Researcher: The surface our minibinder covers is mostly loops, on a RES domain-containing protein from Deinococcus.

Target: MLYMFKQQFVSKNQTYVHAQPVDGPVTTAPHWFDDAPISLIPPHPTYQLNTQCVGVDLLPTGDIKSLYSEALIDVLAAFDVRFEIFPVTLLDRAGKEASKRYALFHLLEVQSPVARRVPDAHGVMQLLPMSQRFAADAPSIFRPATHANLIFVTPSVKEAIETRGLSGCAFEAVDDHFAPRSFNPR

Starting binder: MKLLAQIIQVGDKYEPSEDDFTANISKLSTGEKVGTITFKSEEDMDEKLQDYADKHNATIIVN

Here is the predicted structure of the unmutated complex.
Amino acid sequence: MLYMFKQQFVSKNQTYVHAQPVDGPVTTAPHWFDDAPISLIPPHPTYQLNTQCVGVDLLPTGDIKSLYSEALIDVLAAFDVRFEIFPVTLLDRAGKEASKRYALFHLLEVQSPVARRVPDAHGVMQLLPMSQRFAADAPSIFRPATHANLIFVTPSVKEAIETRGLSGCAFEAVDDHFAPRSFNPR
Amino acid sequence: MKLLAQIIQVGDKYEPSEDDFTANISKLSTGEKVGTITFKSEEDMDEKLQDYADKHNATIIVN
């Protein structure tokens, strides 16, 4: 079983918290989707909250990548996976420093899914569910090469995040998500 | 061309009880961001993503 690690949907009656890059986009180039270390990042990346208070450990942004709290990074660091962090300065809505305990997170673990078919109960060849298309020795946290913007995690990683009571984190079963949903040009 | 729509809930107009959503549109293979759309419901999203797919002659996969 694999889970998609994603930002939590904010329910009605909760403050929706996000941050925007102050000096234009930071996570825009293809480097943030490959498995190579980031060689260049703008100095002192700065993001500004839409609120006066920091409220979530996985903080959505106007960029492609969310910001990770130090508490979230500490949980992920307990797993045997390669990643890089780039500390950011986080400003509140008024432009005053709210935190320096957030970072951009670049996961270096990428895995290619295998197109493998197995017979179902009626002998009809079926493509394996997406969660079952990866090597048994795949990392506990990785990006699928076919969807390199996504992060897949094992149940043990999900449990570790949930046990720490971190906020802003959600999980969707990979096999439920990869029931096909797409829009083709007409 | 294959594109990815990554749904996020953001906006300068948010109230706790209101949902304005944003989808970042990126190239599926490279992650290069090529656009954004905003929407207020799943039905609005579907309509706008279909229009985007038509305009750009692209298949859009939703995250």
């Amino acid at each position: 079983m694999l889970y998609m690690f994603k930002q939590q949907f904010v329910s009605k009656n909760q403050t929706y918290v996000h941050a925007q890059p102050v000096d234009g986009p930071v996570t825009t180039a293809p480097h943030w989707f490959d498995d190579a270390p980031i060689s260049l990042i703008p100095p002192h990346p700065t993001y500004q909250l839409n609120t006066q208070c920091v409220g979530v450990d996985l903080l959505p942004t106007g960029d492609i990548k969310s910001l990770y709290s130090e508490a979230l990074i500490d949980v992920l660091a307990a797993f045997d996976v390669r990643f890089e962090i780039f500390p950011v300065t986080l400003l509140d809505r008024a432009g005053k420093e709210a935190s320096k305990r957030y970072a951009l997170f670049h996961l270096l673990e990428v895995q290619s899914p295998v197109a493998r078919r197995v017979p179902d109960a009626h002998g009809v060849m079926q493509l394996l569910p997406m969660s079952q298309r990866f090597a048994a020795d795949a990392p506990s946290i990785f990006r699928p090469a076919t969807h390199a913007n996504l992060i897949f995690v094992t149940p043990s990683v999900k449990e570790a995040i949930e046990t720490r009571g971190l906020s802003g984190c959600a999980f969707e079963a990979v096999d439920d998500h990869f029931a096909p949903r797409s829009f083709n040009p007409r | 061309m294959k594109l990815l729509a990554q749904i996020i809930q953001v906006g300068d107009k948010y109230e706790p009880s209101e949902d304005d959503f944003t989808a970042n549109i990126s190239k599926l293979s490279t992650g290069e961001k090529v656009g954004t759309i905003t929407f207020k419901s799943e039905e609005d999203m579907d309509e706008k993503l279909q229009d985007y797919a038509d305009k750009h002659n692209a298949t859009i996969i939703v995250n």

Modeller: The binder's helix lies along the target's tail, Arg181 to Arg186, while its strands and loops reach target Phe9, Tyr16, His18 and the region around Asn149. All structures and binding effects here are computed, not measured. Each variant is compared with the template, the best design so far.

Researcher: What does G11E+D12L+F21W+N63D do? Of these binder residues, only Asn63 makes steady contact, against target Leu150.

Modeller: It is predicted to be damaging. No reliable pose emerges, though a charge beside greasy Leu150 may be unwelcome.

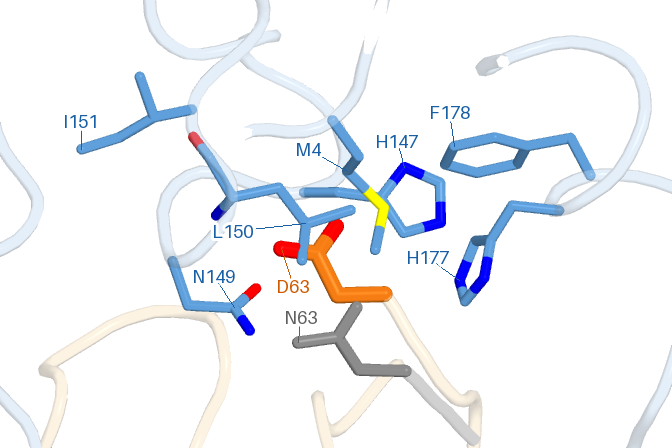
N63D near target Asn149 and Leu150, with the old side chain gray, the new orange and target residues blue. Each close-up shows one of several predicted models, with close polar atoms joined by dashes; some don't hold up in repeat predictions, and the text doesn't count them.

Researcher: In I7A+E42Q+D46N, Ile7 has no steady partner, both acids pair with target Arg181, and Asp46 also meets target Phe183.

Modeller: This is predicted to be tolerated, without displacing the template. The amides might still hydrogen-bond to the arginine, but the pose is uncertain.

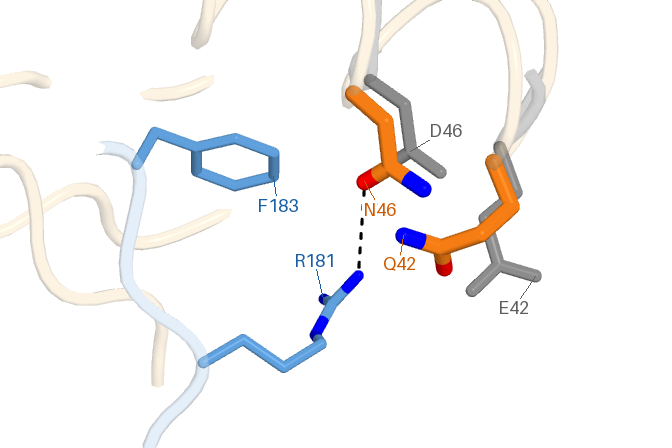
D46N and E42Q with target Arg181 and Phe183.

Researcher: And G31Q+M45W+I60Y? Gly31 grazes target Thr28, Phe33 and Ile64, Met45 brushes target Arg181, and Ile60 pairs backbones with target Phe183.

Modeller: Predicted binding is reduced. All three grow, so crowding is possible, though no dependable structure shows it.

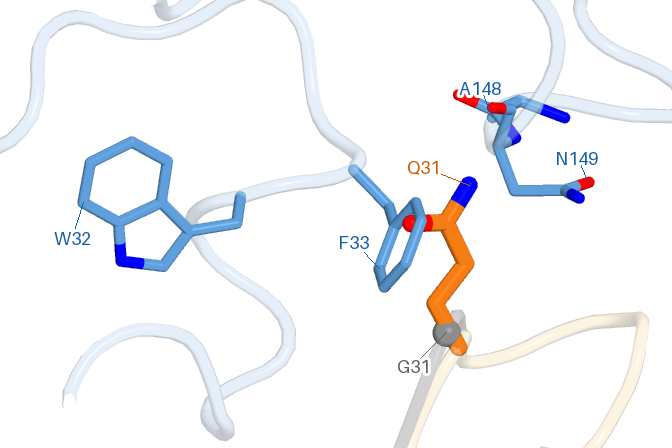
G31Q near target Trp32 and Phe33.

Researcher: D46N+L49E+N63W changes Asp46 and Asn63 again, plus Leu49, which rests on target Phe183.

Modeller: The predicted effect is negative, and the placement unclear. Glutamate may be a poor substitute for leucine against an aromatic ring.

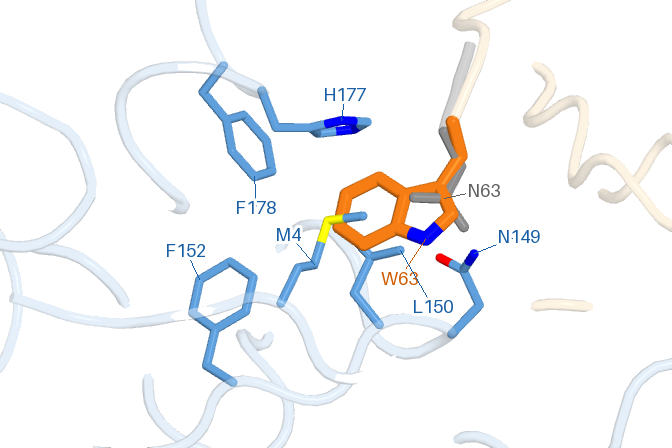
N63W near target Asn149 and Leu150.

Researcher: What about Q6K+T59N? Gln6 skims target Ile64, and Thr59 hydrogen-bonds to target Asn184.

Modeller: The pair is predicted to be advantageous and becomes the template. The pose shifts: Lys6 lies against target Thr61 and hydrogen-bonds to the target's Asp63 backbone and Ser66, while Asn59 keeps the Asn184 bond. Binder Leu4, Ile8 and Phe21 gain packing, so the benefit may be widely shared.

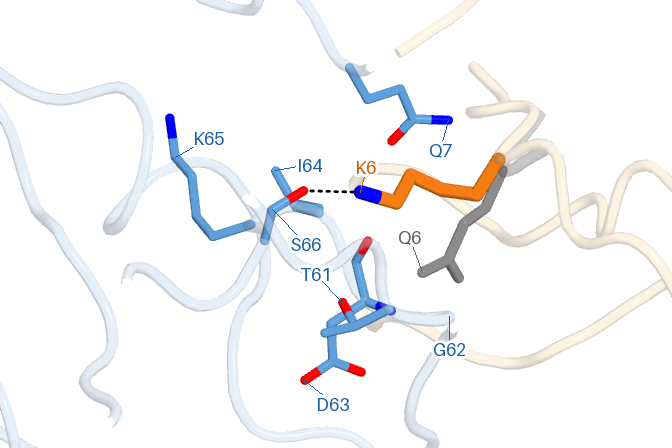
Q6K with target Thr61, Asp63 and Ser66.

Researcher: E18Q+F21H+N57S+I60T alters Ile60 at target Phe183 and Phe21, now against target Phe9 through Lys12. Glu18 and Asn57 merely graze target Lys12 and Pro185.

Modeller: Predicted binding is sharply reduced. No trustworthy pose results; making two hydrophobic strand residues polar could weaken both packing and fold.

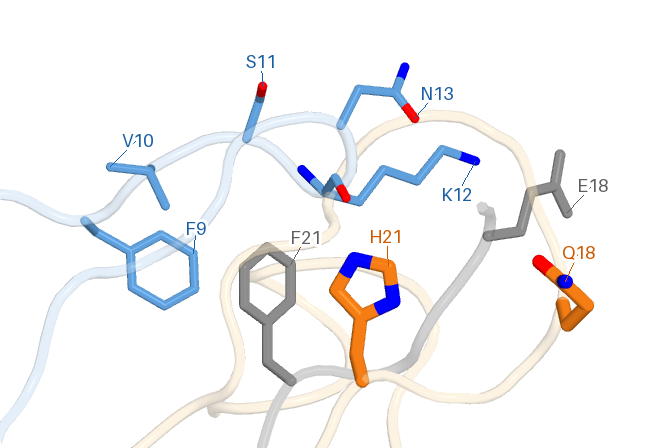
F21H and E18Q near target Phe9, Val10 and Lys12.

Researcher: How does L28T+A53W+D54W+N63F fare? On the target, Leu28 meets Ala29 and Phe33, Ala53 meets Phe183, Asp54 pairs with Arg186, and Asn63 bonds to Ile64's backbone.

Modeller: It is predicted to be very harmful. The arrangement is unresolved, but three large rings may not fit, and the salt bridge cannot survive.

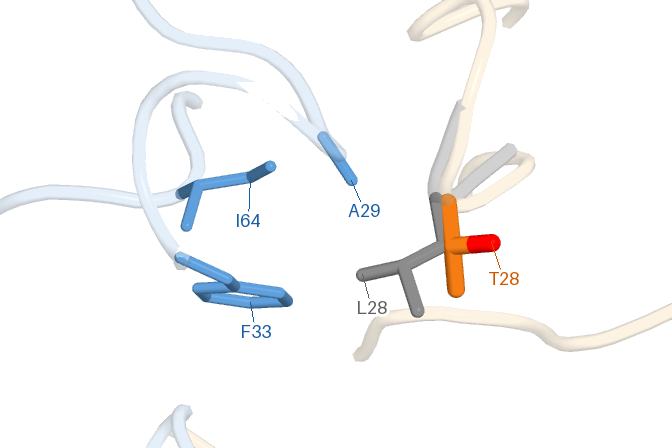
L28T near target Ala29, Phe33 and Ile64.

Researcher: Consider G31W+L49K+N59Q. Gly31 brushes target Pro25 and Thr28, Leu49 covers target Phe183, and Asn59 bonds to target Asn184.

Modeller: The predicted effect is strongly negative, without a credible pose. Charge at 49 and bulk at 31 are again suspects, neither isolated.

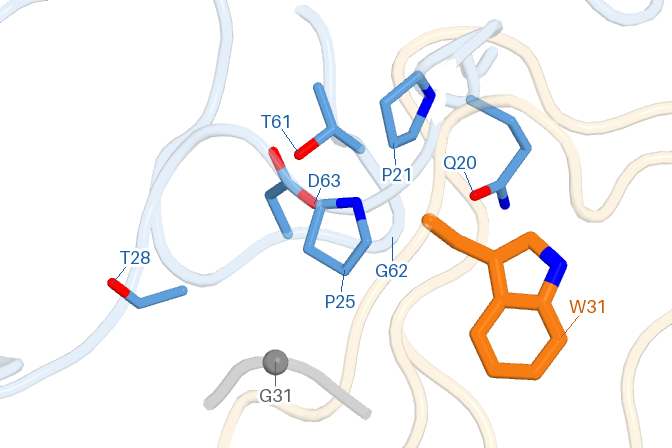
G31W near target Pro25 and Thr28.

Researcher: In S26F+K27D+S29K+E42D, Ser26 and Lys27 lack steady partners, Ser29 skims target Thr28 and Ala29, and Glu42 contacts target Phe9 and Arg181.

Modeller: Predicted binding is greatly improved, and all four enter the template. Phe26 packs against target Asp63 and Ile64, plausibly burying more surface. Asp42 keeps the Arg181 salt bridge and adds a backbone hydrogen bond, while Asp27 and Lys29 only graze the target.

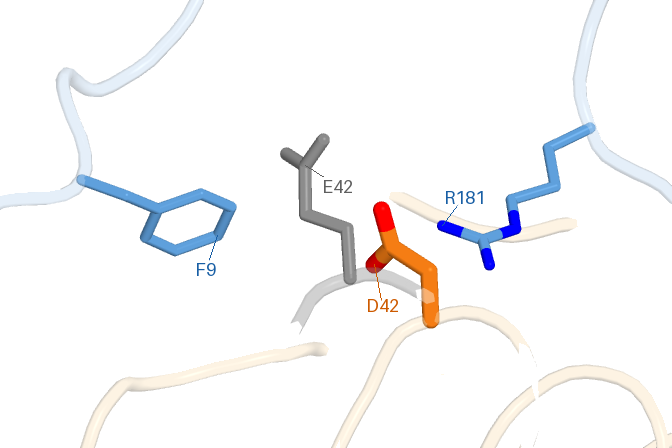
E42D with target Phe9 and Arg181.

Researcher: What of K6S+Q9K+F26D+T30V? Lys6 and Phe26 hold the target's Thr61–Ile64 loop, Gln9 meets target Phe9, Val10 and Tyr16, and Thr30 brushes target Ala29.

Modeller: This is predicted to be severely damaging. The pose is unreliable, but serine may be too short, and Asp26 could repel target Asp63.

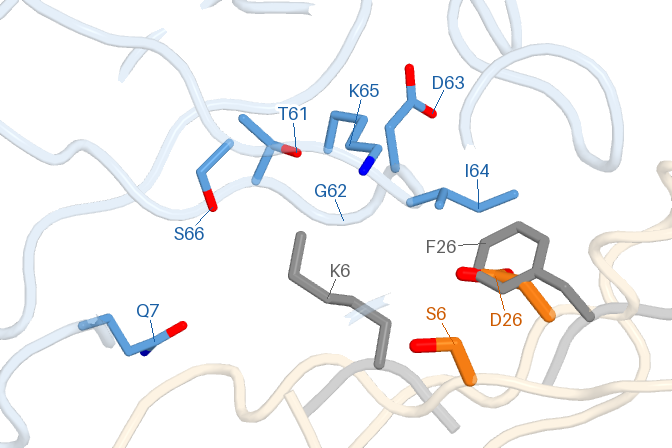
K6S and F26D near target Asp63, Ile64 and Ser66.

Researcher: D27K+D42E+I61D reverts Asp27, near target Ala29, and Asp42, paired with target Arg181. Ile61 leans on target Asn149.

Modeller: It is predicted to be helpful and becomes the template. Lys27 makes no steady contact, and Glu42 keeps only the backbone bond to Arg181. Asp61 hydrogen-bonds to target Ser182, which may secure the tail, and binder Lys6 regains target Ser66.

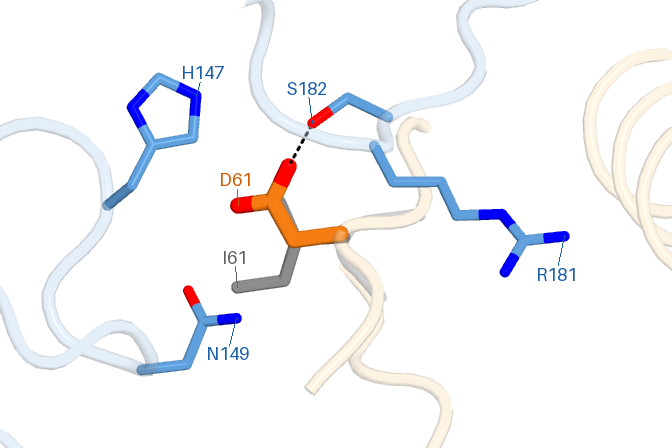
I61D with target Asn149 and Ser182.

Researcher: Take L4F+L28E+E42M. Leu4 and Leu28 share target Phe33, Leu4 also meets target Ile64 and Asn149, and Glu42 bonds to target Arg181.

Modeller: Predicted binding is reduced. Phe4 loses Asn149, while Glu28 and Met42 retain only glancing contacts. Glutamate probably suits the hydrophobic Phe33 patch poorly.

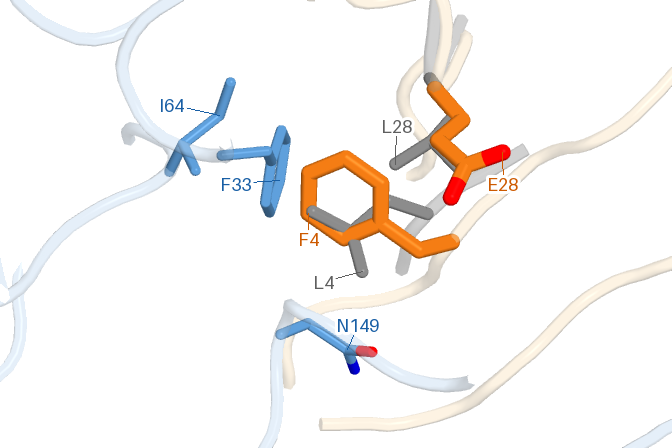
L4F and L28E with target Phe33, Ile64 and Asn149.

Researcher: And Q9V+E42Y+D54I? Gln9 bonds to target Val10's backbone, Glu42 to target Arg181, and Asp54 to target Arg186.

Modeller: The variant is predicted to be harmful. Val9 still packs against target Phe9 and Tyr16, Tyr42 grazes Arg181, and Ile54 meets target Pro185. Losing all three polar links likely outweighs that packing.

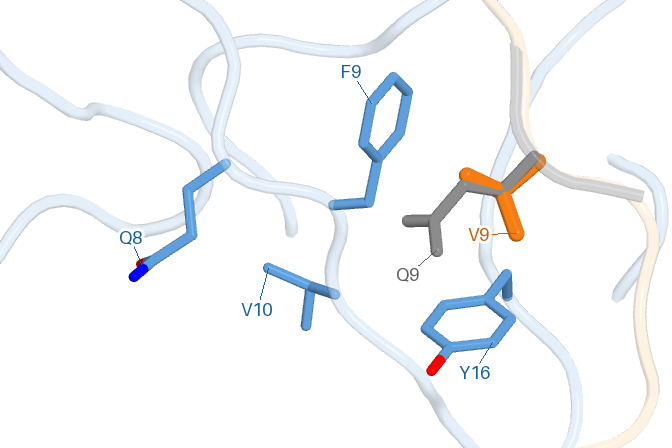
Q9V with target Phe9, Val10 and Tyr16.

Researcher: In E15H+Q50K, Glu15 pairs with target Arg93, while Gln50 lies against target Phe183 and Arg186 and bonds to target Asn184's backbone.

Modeller: The predicted effect is negative. His15 loses the salt bridge, and Lys50 only brushes Phe183, perhaps fitting the tail less well than glutamine.

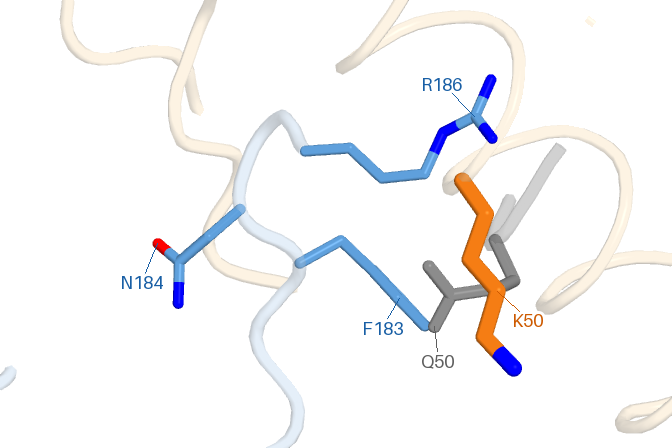
Q50K with target Phe183, Asn184 and Arg186.

Researcher: What happens with K6F+V10Y? Lys6 bonds to target Ser66 and three nearby backbone sites; Val10 skims target Tyr16.

Modeller: It is predicted to be damaging. Tyr10 finds no steady partner, and Phe6 lies on target Gly62 to Ile64 without hydrogen bonds. Binder Leu4 and Ile8 lose packing, suggesting the ring disturbs its strand.

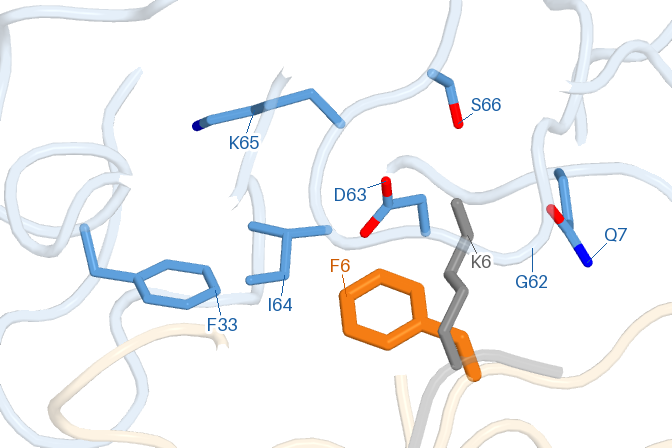
K6F with target Gly62, Asp63 and Ile64.

Researcher: K6E+N59D puts acids in place of that same Lys6 and of Asn59, bonded to target Asn184.

Modeller: Predicted binding is essentially unchanged, and the template stays. Asp59 keeps its bond, while Glu6 simply packs against target Gly62 and Asp63. Lysine's charge and hydrogen bonds therefore seem dispensable, at least in this pairing.

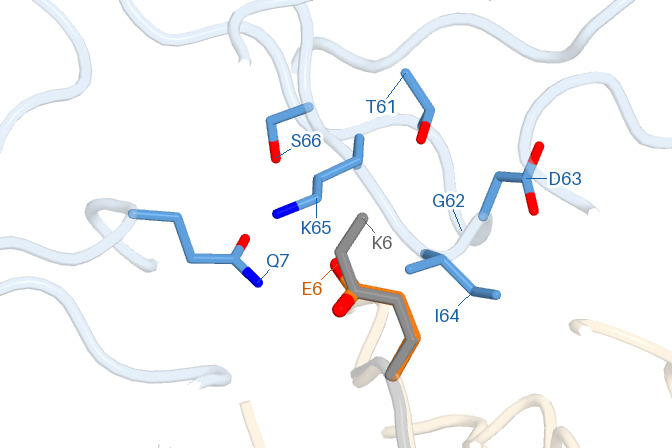
K6E with target Gly62, Asp63 and Ser66.

Researcher: How about Q50D+D61T? Gln50 spans target Phe183 to Arg186, and Asp61 bonds to target Ser182.

Modeller: The predicted effect is strongly negative. Both new residues make only fleeting contact with the tail. Aspartate may be too short at 50, and threonine fails to keep the Ser182 bond.

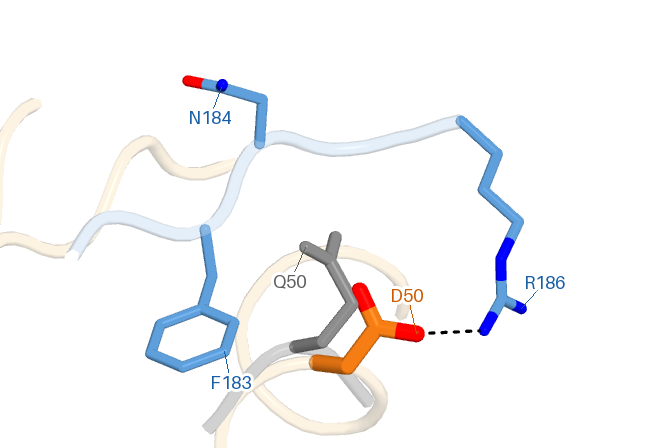
Q50D with target Phe183, Asn184 and Arg186.

Researcher: And L4F+G31Y+D61S? Leu4 meets target Phe33, Ile64 and Asn149, Gly31 grazes target Thr28 and Ile64, and Asp61 holds target Ser182.

Modeller: Predicted binding is greatly reduced. Tyr31 packs broadly from target Thr28 to Phe33, but Phe4 loses Phe33 and Ser61 lacks the Ser182 bond. That bond may matter, or the loop may need glycine's flexibility.

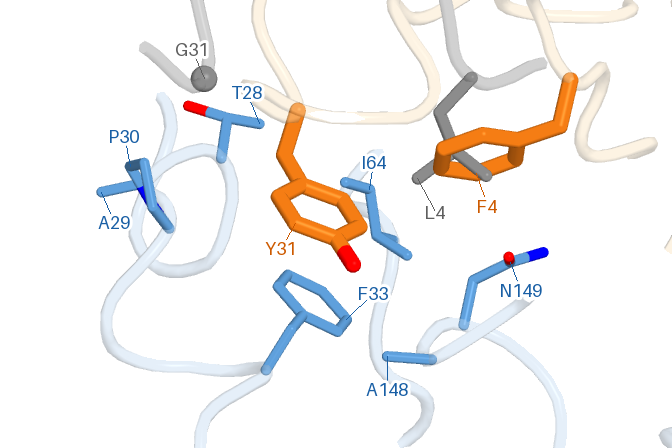
G31Y and L4F with target Thr28, Phe33 and Ile64.

Researcher: Which design is best overall?

Modeller: The one carrying Q6K+S26F+S29K+T59N+I61D, with a confidently modelled interface and predicted binding far above the start: MKLLAKIIQVGDKYEPSEDDFTANIFKLKTGEKVGTITFKSEEDMDEKLQDYADKHNANIDVN

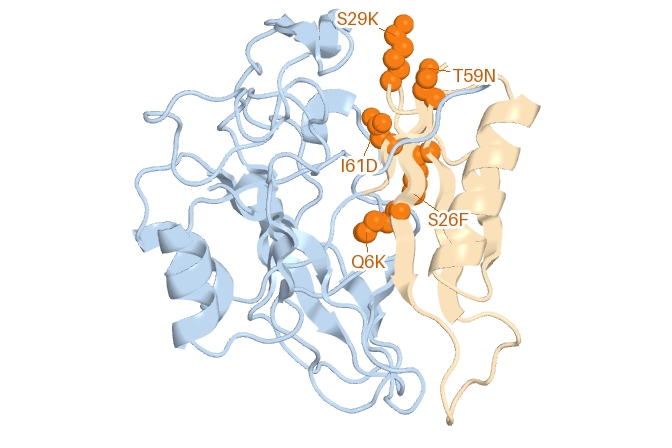
The final complex, target pale blue and binder pale orange, with side chains differing from the start as orange spheres.

Researcher: What does this target want from a binder?

Modeller: The predictions favor a firm hold on its tail: binder Leu49, Ala53 and Val62 around target Phe183, backbone pairing through binder Ile60 and Val62, Gln50 along the tail, Asp54 at target Arg186, Asp61 at target Ser182, and a short hydrogen-bonding residue at 59. They also favor hydrophobic Leu4, Phe26 and Leu28 against target Phe33 and Ile64, a long polar side chain at 6, Gln9 and Phe21 beside target Phe9, and Glu15 facing target Arg93.

They disfavor charges at binder positions 26, 28 and 49, bulk at 31, aromatic rings at 4 and 6, and stripping polar links from the tail. Because replacements always came in groups, each preference remains an inference.